# Design review: a minibinder for a Dechloromonas PqqD family protein

The binder covers a stretch of β-sheet, its exposed edge and the neighbouring helices on an HPr-rel-A system PqqD family protein from Dechloromonas. This surface is largely nonpolar, with charged residues around its rim.

Target sequence: MPEAIIFLQSTDLIFRVFEDEDLAVVYDPRNGNTHLFSIVAHELYQLLASAPATLQELKFSLFQRFSDDDQDMITAAVDAAFVQLQCADLIDIVAN

Starting binder, 63 residues: RKFYFEGIVTLSGKDEEAKEKFLKVLAKMPPERRKEIISAIKELGGERNPQVKEIVKELEKLQ

Predicted structure:
Amino acid sequence: MPEAIIFLQSTDLIFRVFEDEDLAVVYDPRNGNTHLFSIVAHELYQLLASAPATLQELKFSLFQRFSDDDQDMITAAVDAAFVQLQCADLIDIVAN
Amino acid sequence: RKFYFEGIVTLSGKDEEAKEKFLKVLAKMPPERRKEIISAIKELGGERNPQVKEIVKELEKLQ
């Protein structure tokens, strides 16, 4: 069953990563928005910067990355980040 | 593990609920981290948006 493919809308975002605090400050020059990315949102963005992916593929990758964390917690964080990235015009979703 | 928040928080100046969430997230951080976040917002060019600049002024008052 084909799932929708997720793409980044822009690769021109400017990041300042705070690895010790598991977050990033992000500036979007397209619209002047400033964001705080959670660690999960930042990981999703980096995965998508490497290649477009389905939500299922992103979740699988994050389960591996955060293998010490509860999978229900990771799933909730991914679902929240996905909605917010879409609302902020940072990703596109292409249905197949 | 430091999940201060889930997802993202966007400062556009158009969403009061997002502004309040942003302020709440930073209030939970150590003061030096808040200063680093404010400095990063300025360094990346965020204050070119006047509403972000006003939010930065509010954040600076929390110190």

All structures and binding effects described here are computed predictions, not measurements.

The binder's N-terminal loop leads into a short strand that pairs with target T34 and L36, while its second helix lies across target F18 and V25. Each variant is compared with the baseline, the best design up to that point. Substitutions are always in the binder, and target residues are labelled as such.

## The strand and the second helix

The first variant combines I8D and G46L. Strand residue I8 rests against target F37, Q84 and L85, and loop residue G46 grazes target Y27 and T34. The pair severely compromises predicted affinity. D8 hydrogen-bonds to the backbone of target S38, binder G7 loses its bonds to that residue, and L46 meets target Y27. A carboxylate in a nonpolar site is the likely problem, though neither substitution is isolated.

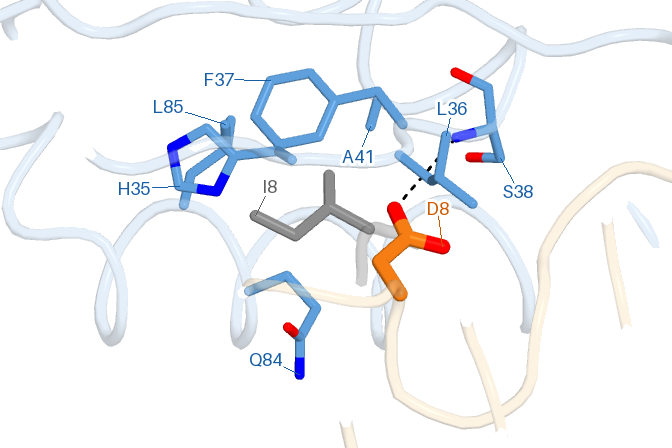
I8D beside target F37, S38, Q84 and L85, with the old side chain gray, the new one orange and target residues blue. Here and below, any dashes link polar atoms that lie close in one sampled model; only those that persist from model to model count as bonds in the text.

I37P and A40L alter the second helix, where I37 touches target F18, L23 and V25, and A40 touches target R16, F18 and V25. Predicted binding goes down sharply. The variant cannot be placed reliably on the target, so its contacts are unknown. Proline may disrupt the helix, and leucine may not fit where alanine does.

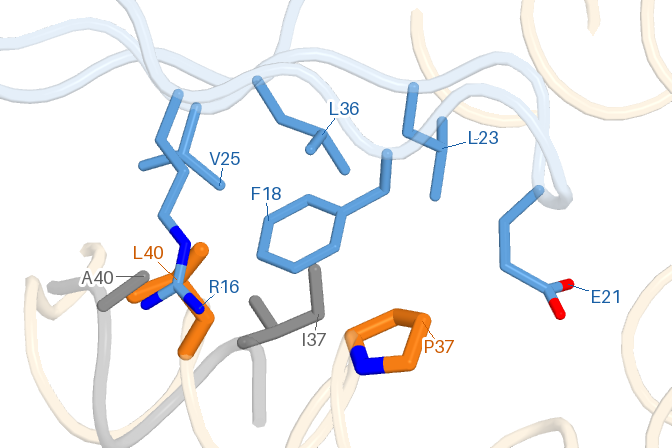
I37P and A40L near target R16, F18, L23 and V25.

## The N-terminal loop and the sheet edge

F3Y changes a loop residue lying against target I39 and M73, while I8V shortens the side chain on target F37, Q84 and L85. The complex is predicted to form about as readily as before. Y3 adds a hydrogen bond to target D69, and V8 keeps the isoleucine's partners while adding target H35. Both appear to preserve the existing packing.

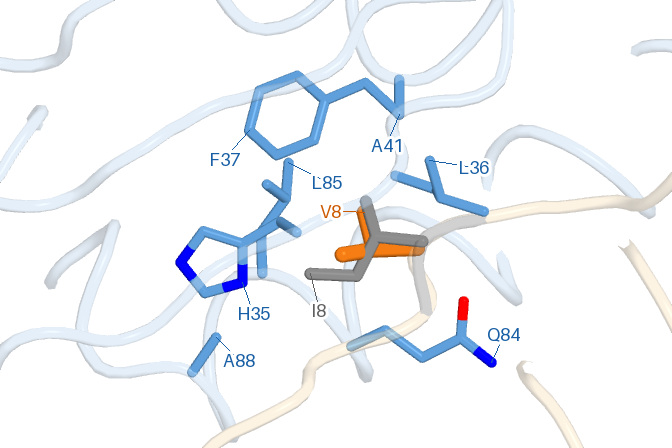
I8V among target H35, F37, Q84 and L85.

F3W enlarges the ring on target I39 and M73, and E6D shortens a loop residue that skims target S38, A76, A77, A80 and Q84. Together they leave predicted affinity about the same. W3 also reaches target V40, I74 and A77, and D6 meets target A77. The wider contact brings no evident return, perhaps because the loop is mobile.

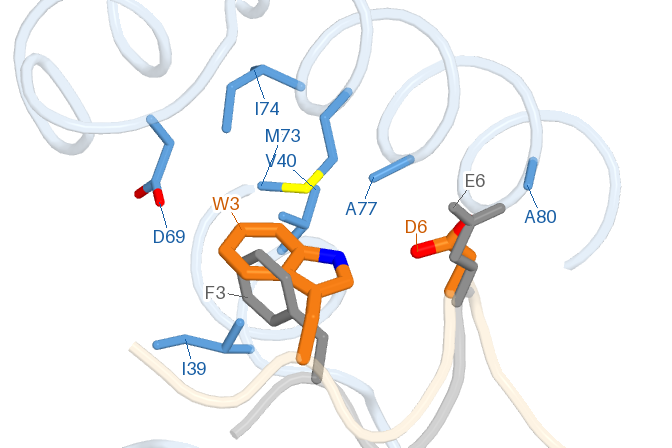
F3W and E6D near target I39, V40, M73, I74 and A77.

I8V, at the target F37 site, is next paired with R33K. R33, in the second helix, touches target F18 and forms a salt bridge with target E21. Modelled binding stays put. K33 keeps the bridge but leaves target F18, and V8 again holds its site, suggesting that either β-branched nonpolar residue serves there.

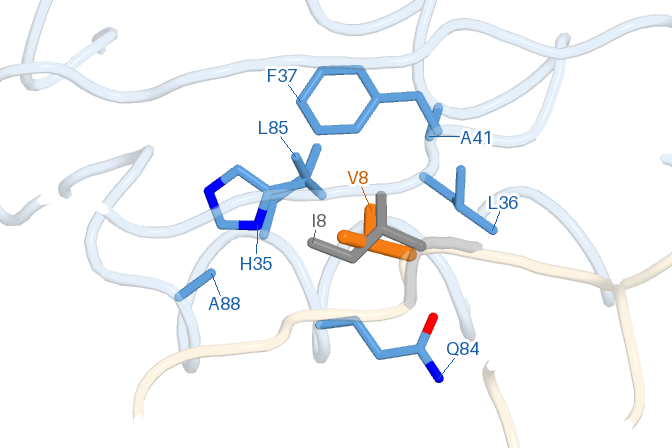
I8V with target H35, F37, Q84 and L85.

L26E in the first helix and V52I in the third replace residues that only brush target L36 and T34, respectively. The complex is expected to form far less readily. I52 meets target T34, but E26 finds no lasting partner, and binder T10, I37 and I41 lose contact with target N33, V25 and T34, respectively. A charge at 26 or extra bulk at 52 may disturb the binder's own packing.

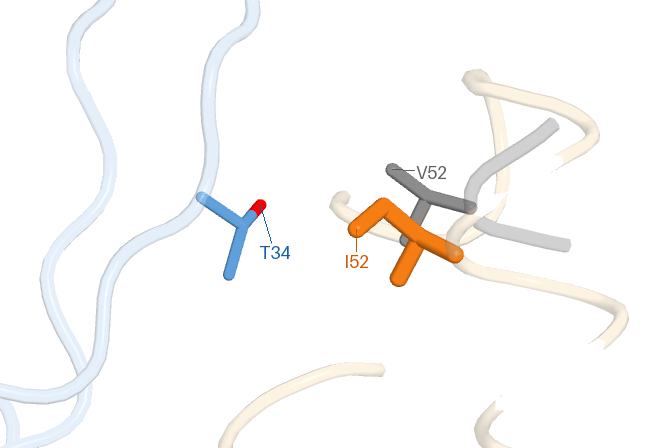
V52I next to target T34.

Y4I replaces a loop residue on target L23, and F22R a first-helix residue on target L36. These substitutions spare predicted affinity. I4 shifts to target D22, and R22 makes no persistent contact. Binder F5 and V9 now lie against target L23 and L36, respectively, which may compensate. The starting design remains the baseline.

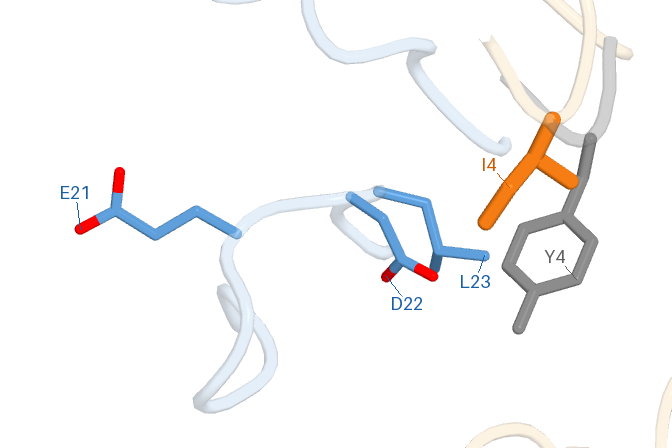
Y4I beside target E21, D22 and L23.

## The surface around target Y27 and T34

G46D adds a side chain to the loop grazing target Y27 and T34, and I55N changes a third-helix residue with no regular target contact. Predicted binding goes up, and both substitutions enter the baseline. D46 settles against target Y27, N55 lightly touches target G32 and T34, and binder F5, V9 and F22 gain contacts while E36 and L44 lose some. The binder may sit slightly differently, but the gain cannot be assigned to either substitution alone.

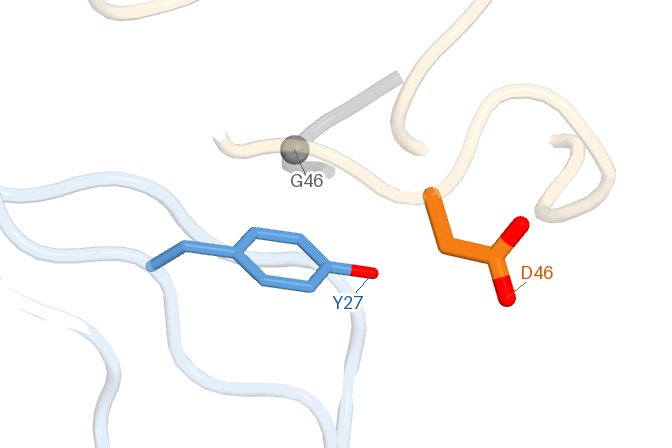
G46D beside target Y27, with the old binder laid onto the new pose.

L26V trims the residue brushing target L36, and N49H changes a loop residue at the fringe of target Y27, N31 and G32. The modelled complex forms about as readily as the new baseline. V26 stays marginal and H49 meets target G32, while D46 loses target Y27. Valine may be tolerated because it keeps position 26 nonpolar.

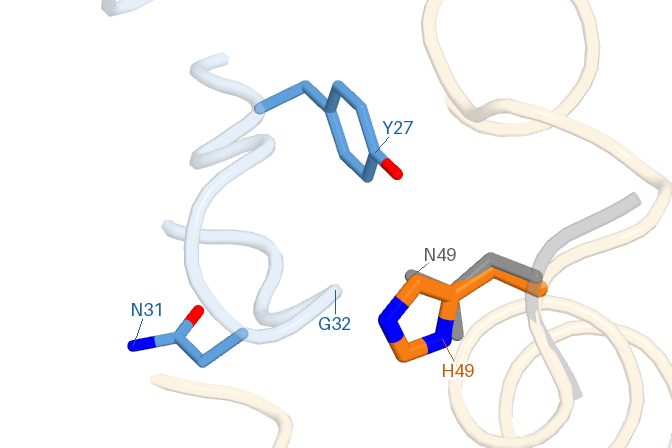
N49H near target Y27, N31 and G32.

F22H replaces the ring now on target T34, H35 and L36, and L44M the second-helix residue on target I14, R16 and V25. The combination compromises predicted affinity. H22 retains only target L36, whereas M44 spreads to target F15, V26 and Y27, and binder I37 and D46 lose target V25 and Y27, respectively. Since arginine is tolerated at 22 in an earlier variant, polarity there is an incomplete explanation; the flexible methionine may also unsettle its neighbours.

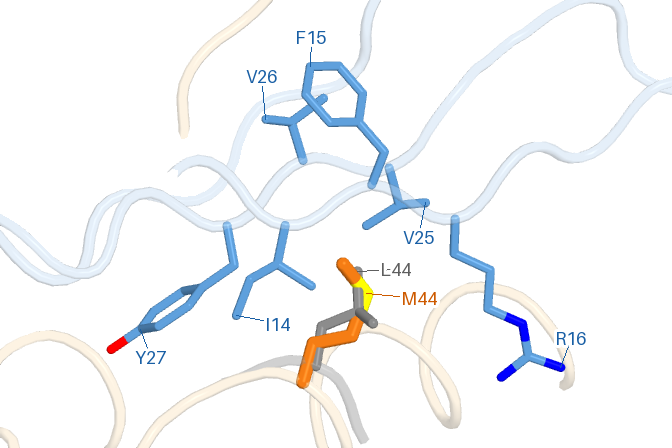
L44M among target I14, F15, R16, V25, V26 and Y27.

## The N-terminus, the paired strand and the helix centre

R1M replaces a residue that touches target F66 and bonds through its backbone to target D69. It comes with L11T, whose position pairs with the backbone of target T34. Computed binding holds steady. M1 only skims target M73, while T11 keeps the backbone bond and adds packing against target T34. The terminal arginine appears dispensable.

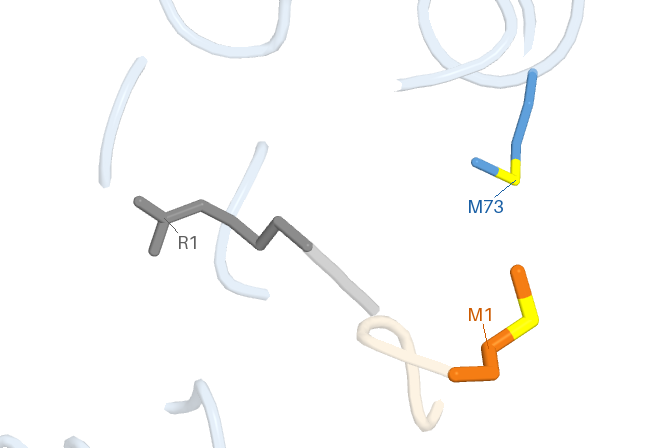
R1M near target M73, with the old binder laid onto the new pose.

R1W changes the same residue by target F66 and D69, and A40Q lengthens the alanine facing target F18. The complex is predicted to form far less readily, and no dependable bound arrangement emerges. Both variants that enlarge A40 fare badly, which suggests crowding against the sheet, although each carries another substitution.

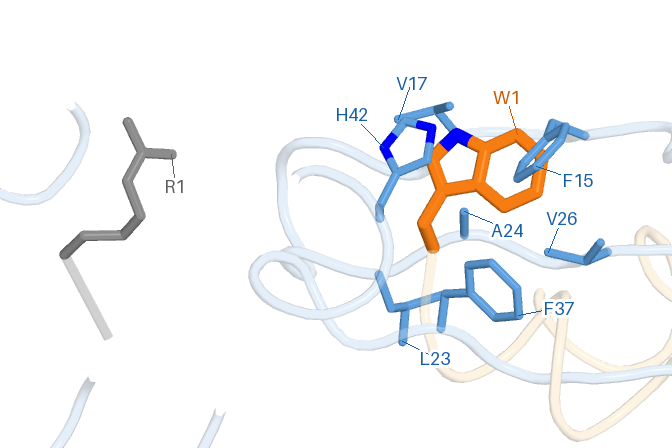
R1W near target F15, V17, L23 and F37, with the variant laid onto the earlier design's pose.

F3V shrinks the ring on target I39 and M73, and V9S changes a strand residue that both touches target L36 and pairs with its backbone. Predicted affinity is spared. V3 loses regular contact, and S9 gives up the packing but keeps the backbone bond, while binder V25 reaches target L36. The main chain seems to be what matters at position 9.

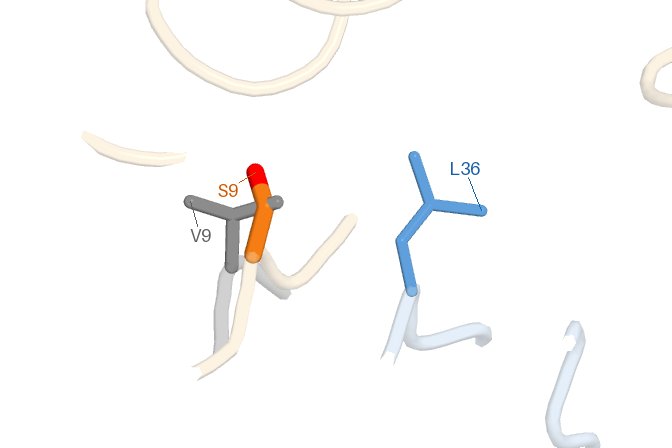
V9S beside target L36.

## The sheet face and its rim

R33L removes the salt bridge to target E21, and L44I reshapes the residue on target I14, R16 and V25. Predicted binding rises, and both substitutions join the baseline. L33 lies against target F18 and E21, I44 covers target I14, V25, V26 and Y27, and binder E36 and I37 regain target F18 and L23, respectively. The helix plausibly fits the nonpolar face better, though the share of each substitution is unknown.

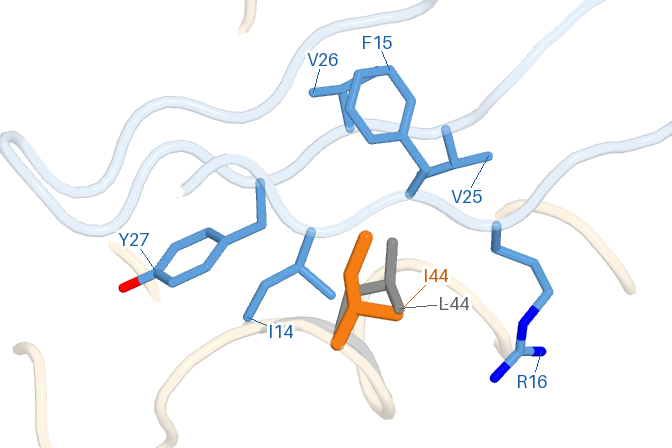
L44I among target I14, V25, V26 and Y27.

E6V and S12N alter loop residues in glancing contact, the former with target A80 and Q84, the latter with target N33. The complex is expected to form as readily as the baseline. V6 meets target A77 and N12 remains marginal, consistent with both positions being peripheral.

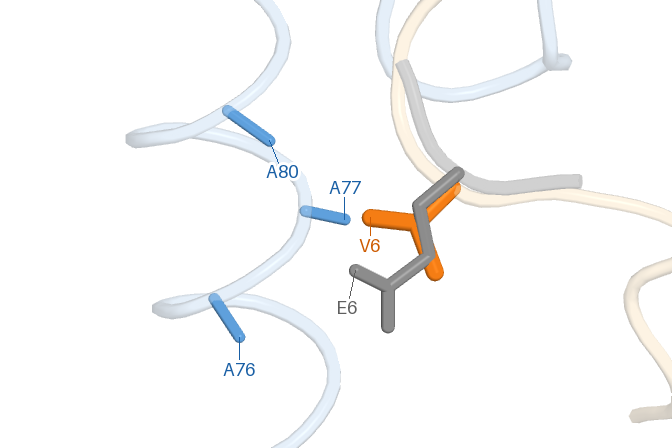
E6V near target A76, A77 and A80.

L33E changes the residue on target F18 and E21, and I37L the one on target F18, L23 and V25. The pair leaves computed affinity essentially intact. E33 sits near the like-charged target E21 and L37 loses target V25, while binder I8 gains target H35 and A41. The contacts do not clearly explain why the repulsion is tolerated.

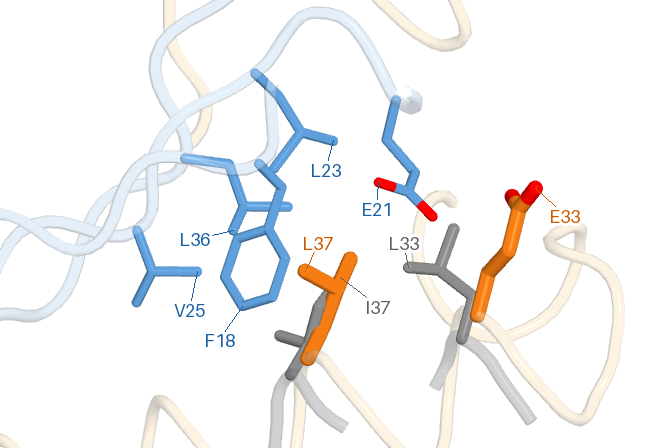
L33E and I37L beside target F18, E21, L23 and V25.

E36N and D46L remove acidic side chains touching target F18 and Y27, respectively. Predicted binding stays level. N36 keeps its contact, while L46 has no stable partner and binder V52 also leaves target Y27. Aspartate at 46 thus seems inessential, and tolerance of leucine here points further toward I8D as the problem in the first variant.

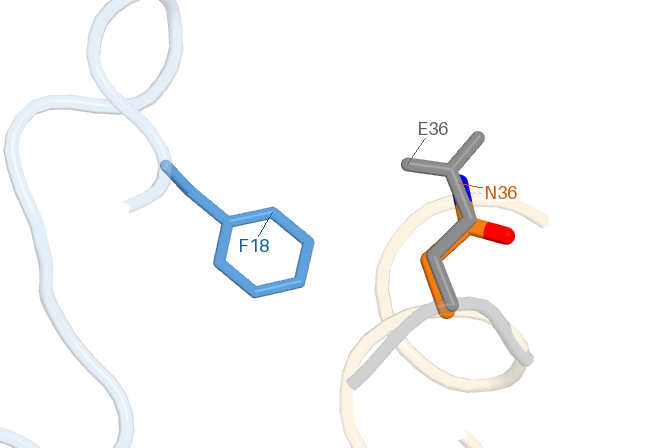
E36N beside target F18.

I8V and E36A shorten the residue on target F37, Q84 and L85 and the residue on target F18. The modelled complex forms about as readily as before. V8 again adds target H35, and A36 still touches target F18, so position 36 appears to need neither length nor charge.

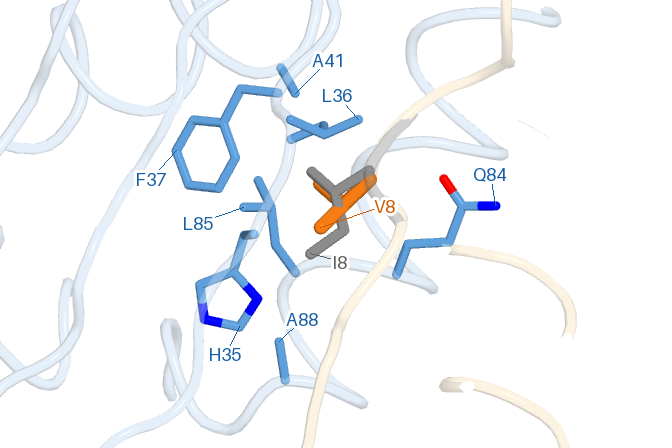
I8V against target H35, F37, Q84 and L85.

## The whole interface

The best design carries R33L, L44I, G46D and I55N. It is predicted to bind far better than the starting design, and its interface is modelled with confidence.

Final sequence: RKFYFEGIVTLSGKDEEAKEKFLKVLAKMPPELRKEIISAIKEIGDERNPQVKENVKELEKLQ

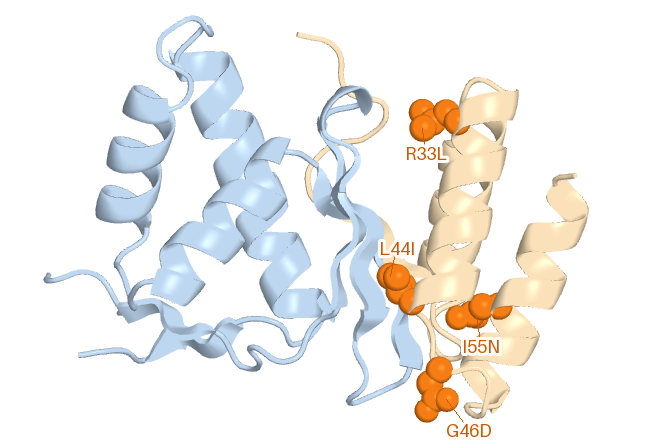
The final complex, with the target pale blue, the binder pale orange and side chains that differ from the start as orange spheres.

The predictions favor a binder that grips both the edge and the face of the target's sheet. Along the edge, binder G7, V9 and L11 make backbone hydrogen bonds with target S38, L36 and T34, and small polar side chains are tolerated at 9 and 11. Position 8 suits a branched nonpolar residue, isoleucine or valine, against target F37 and L85.

On the face, the predictions favor an unbroken second helix with isoleucine or leucine at 37 and a small residue, alanine, at 40. Isoleucine at 44 is favored together with leucine at 33, as is D46 together with N55, though neither L33 nor D46 appears essential. Positions 3, 6, 33 and 36 accept varied side chains, and the salt bridge to target E21 seems unnecessary.

The changes to avoid, each inferred from paired substitutions, are an acid at 8, proline at 37 and bulk at 40, along with the combinations of L26E with V52I and F22H with L44M. Extra contacts from the N-terminal loop bring no clear predicted benefit, so the strand pairing and the close fit of the helix deserve priority.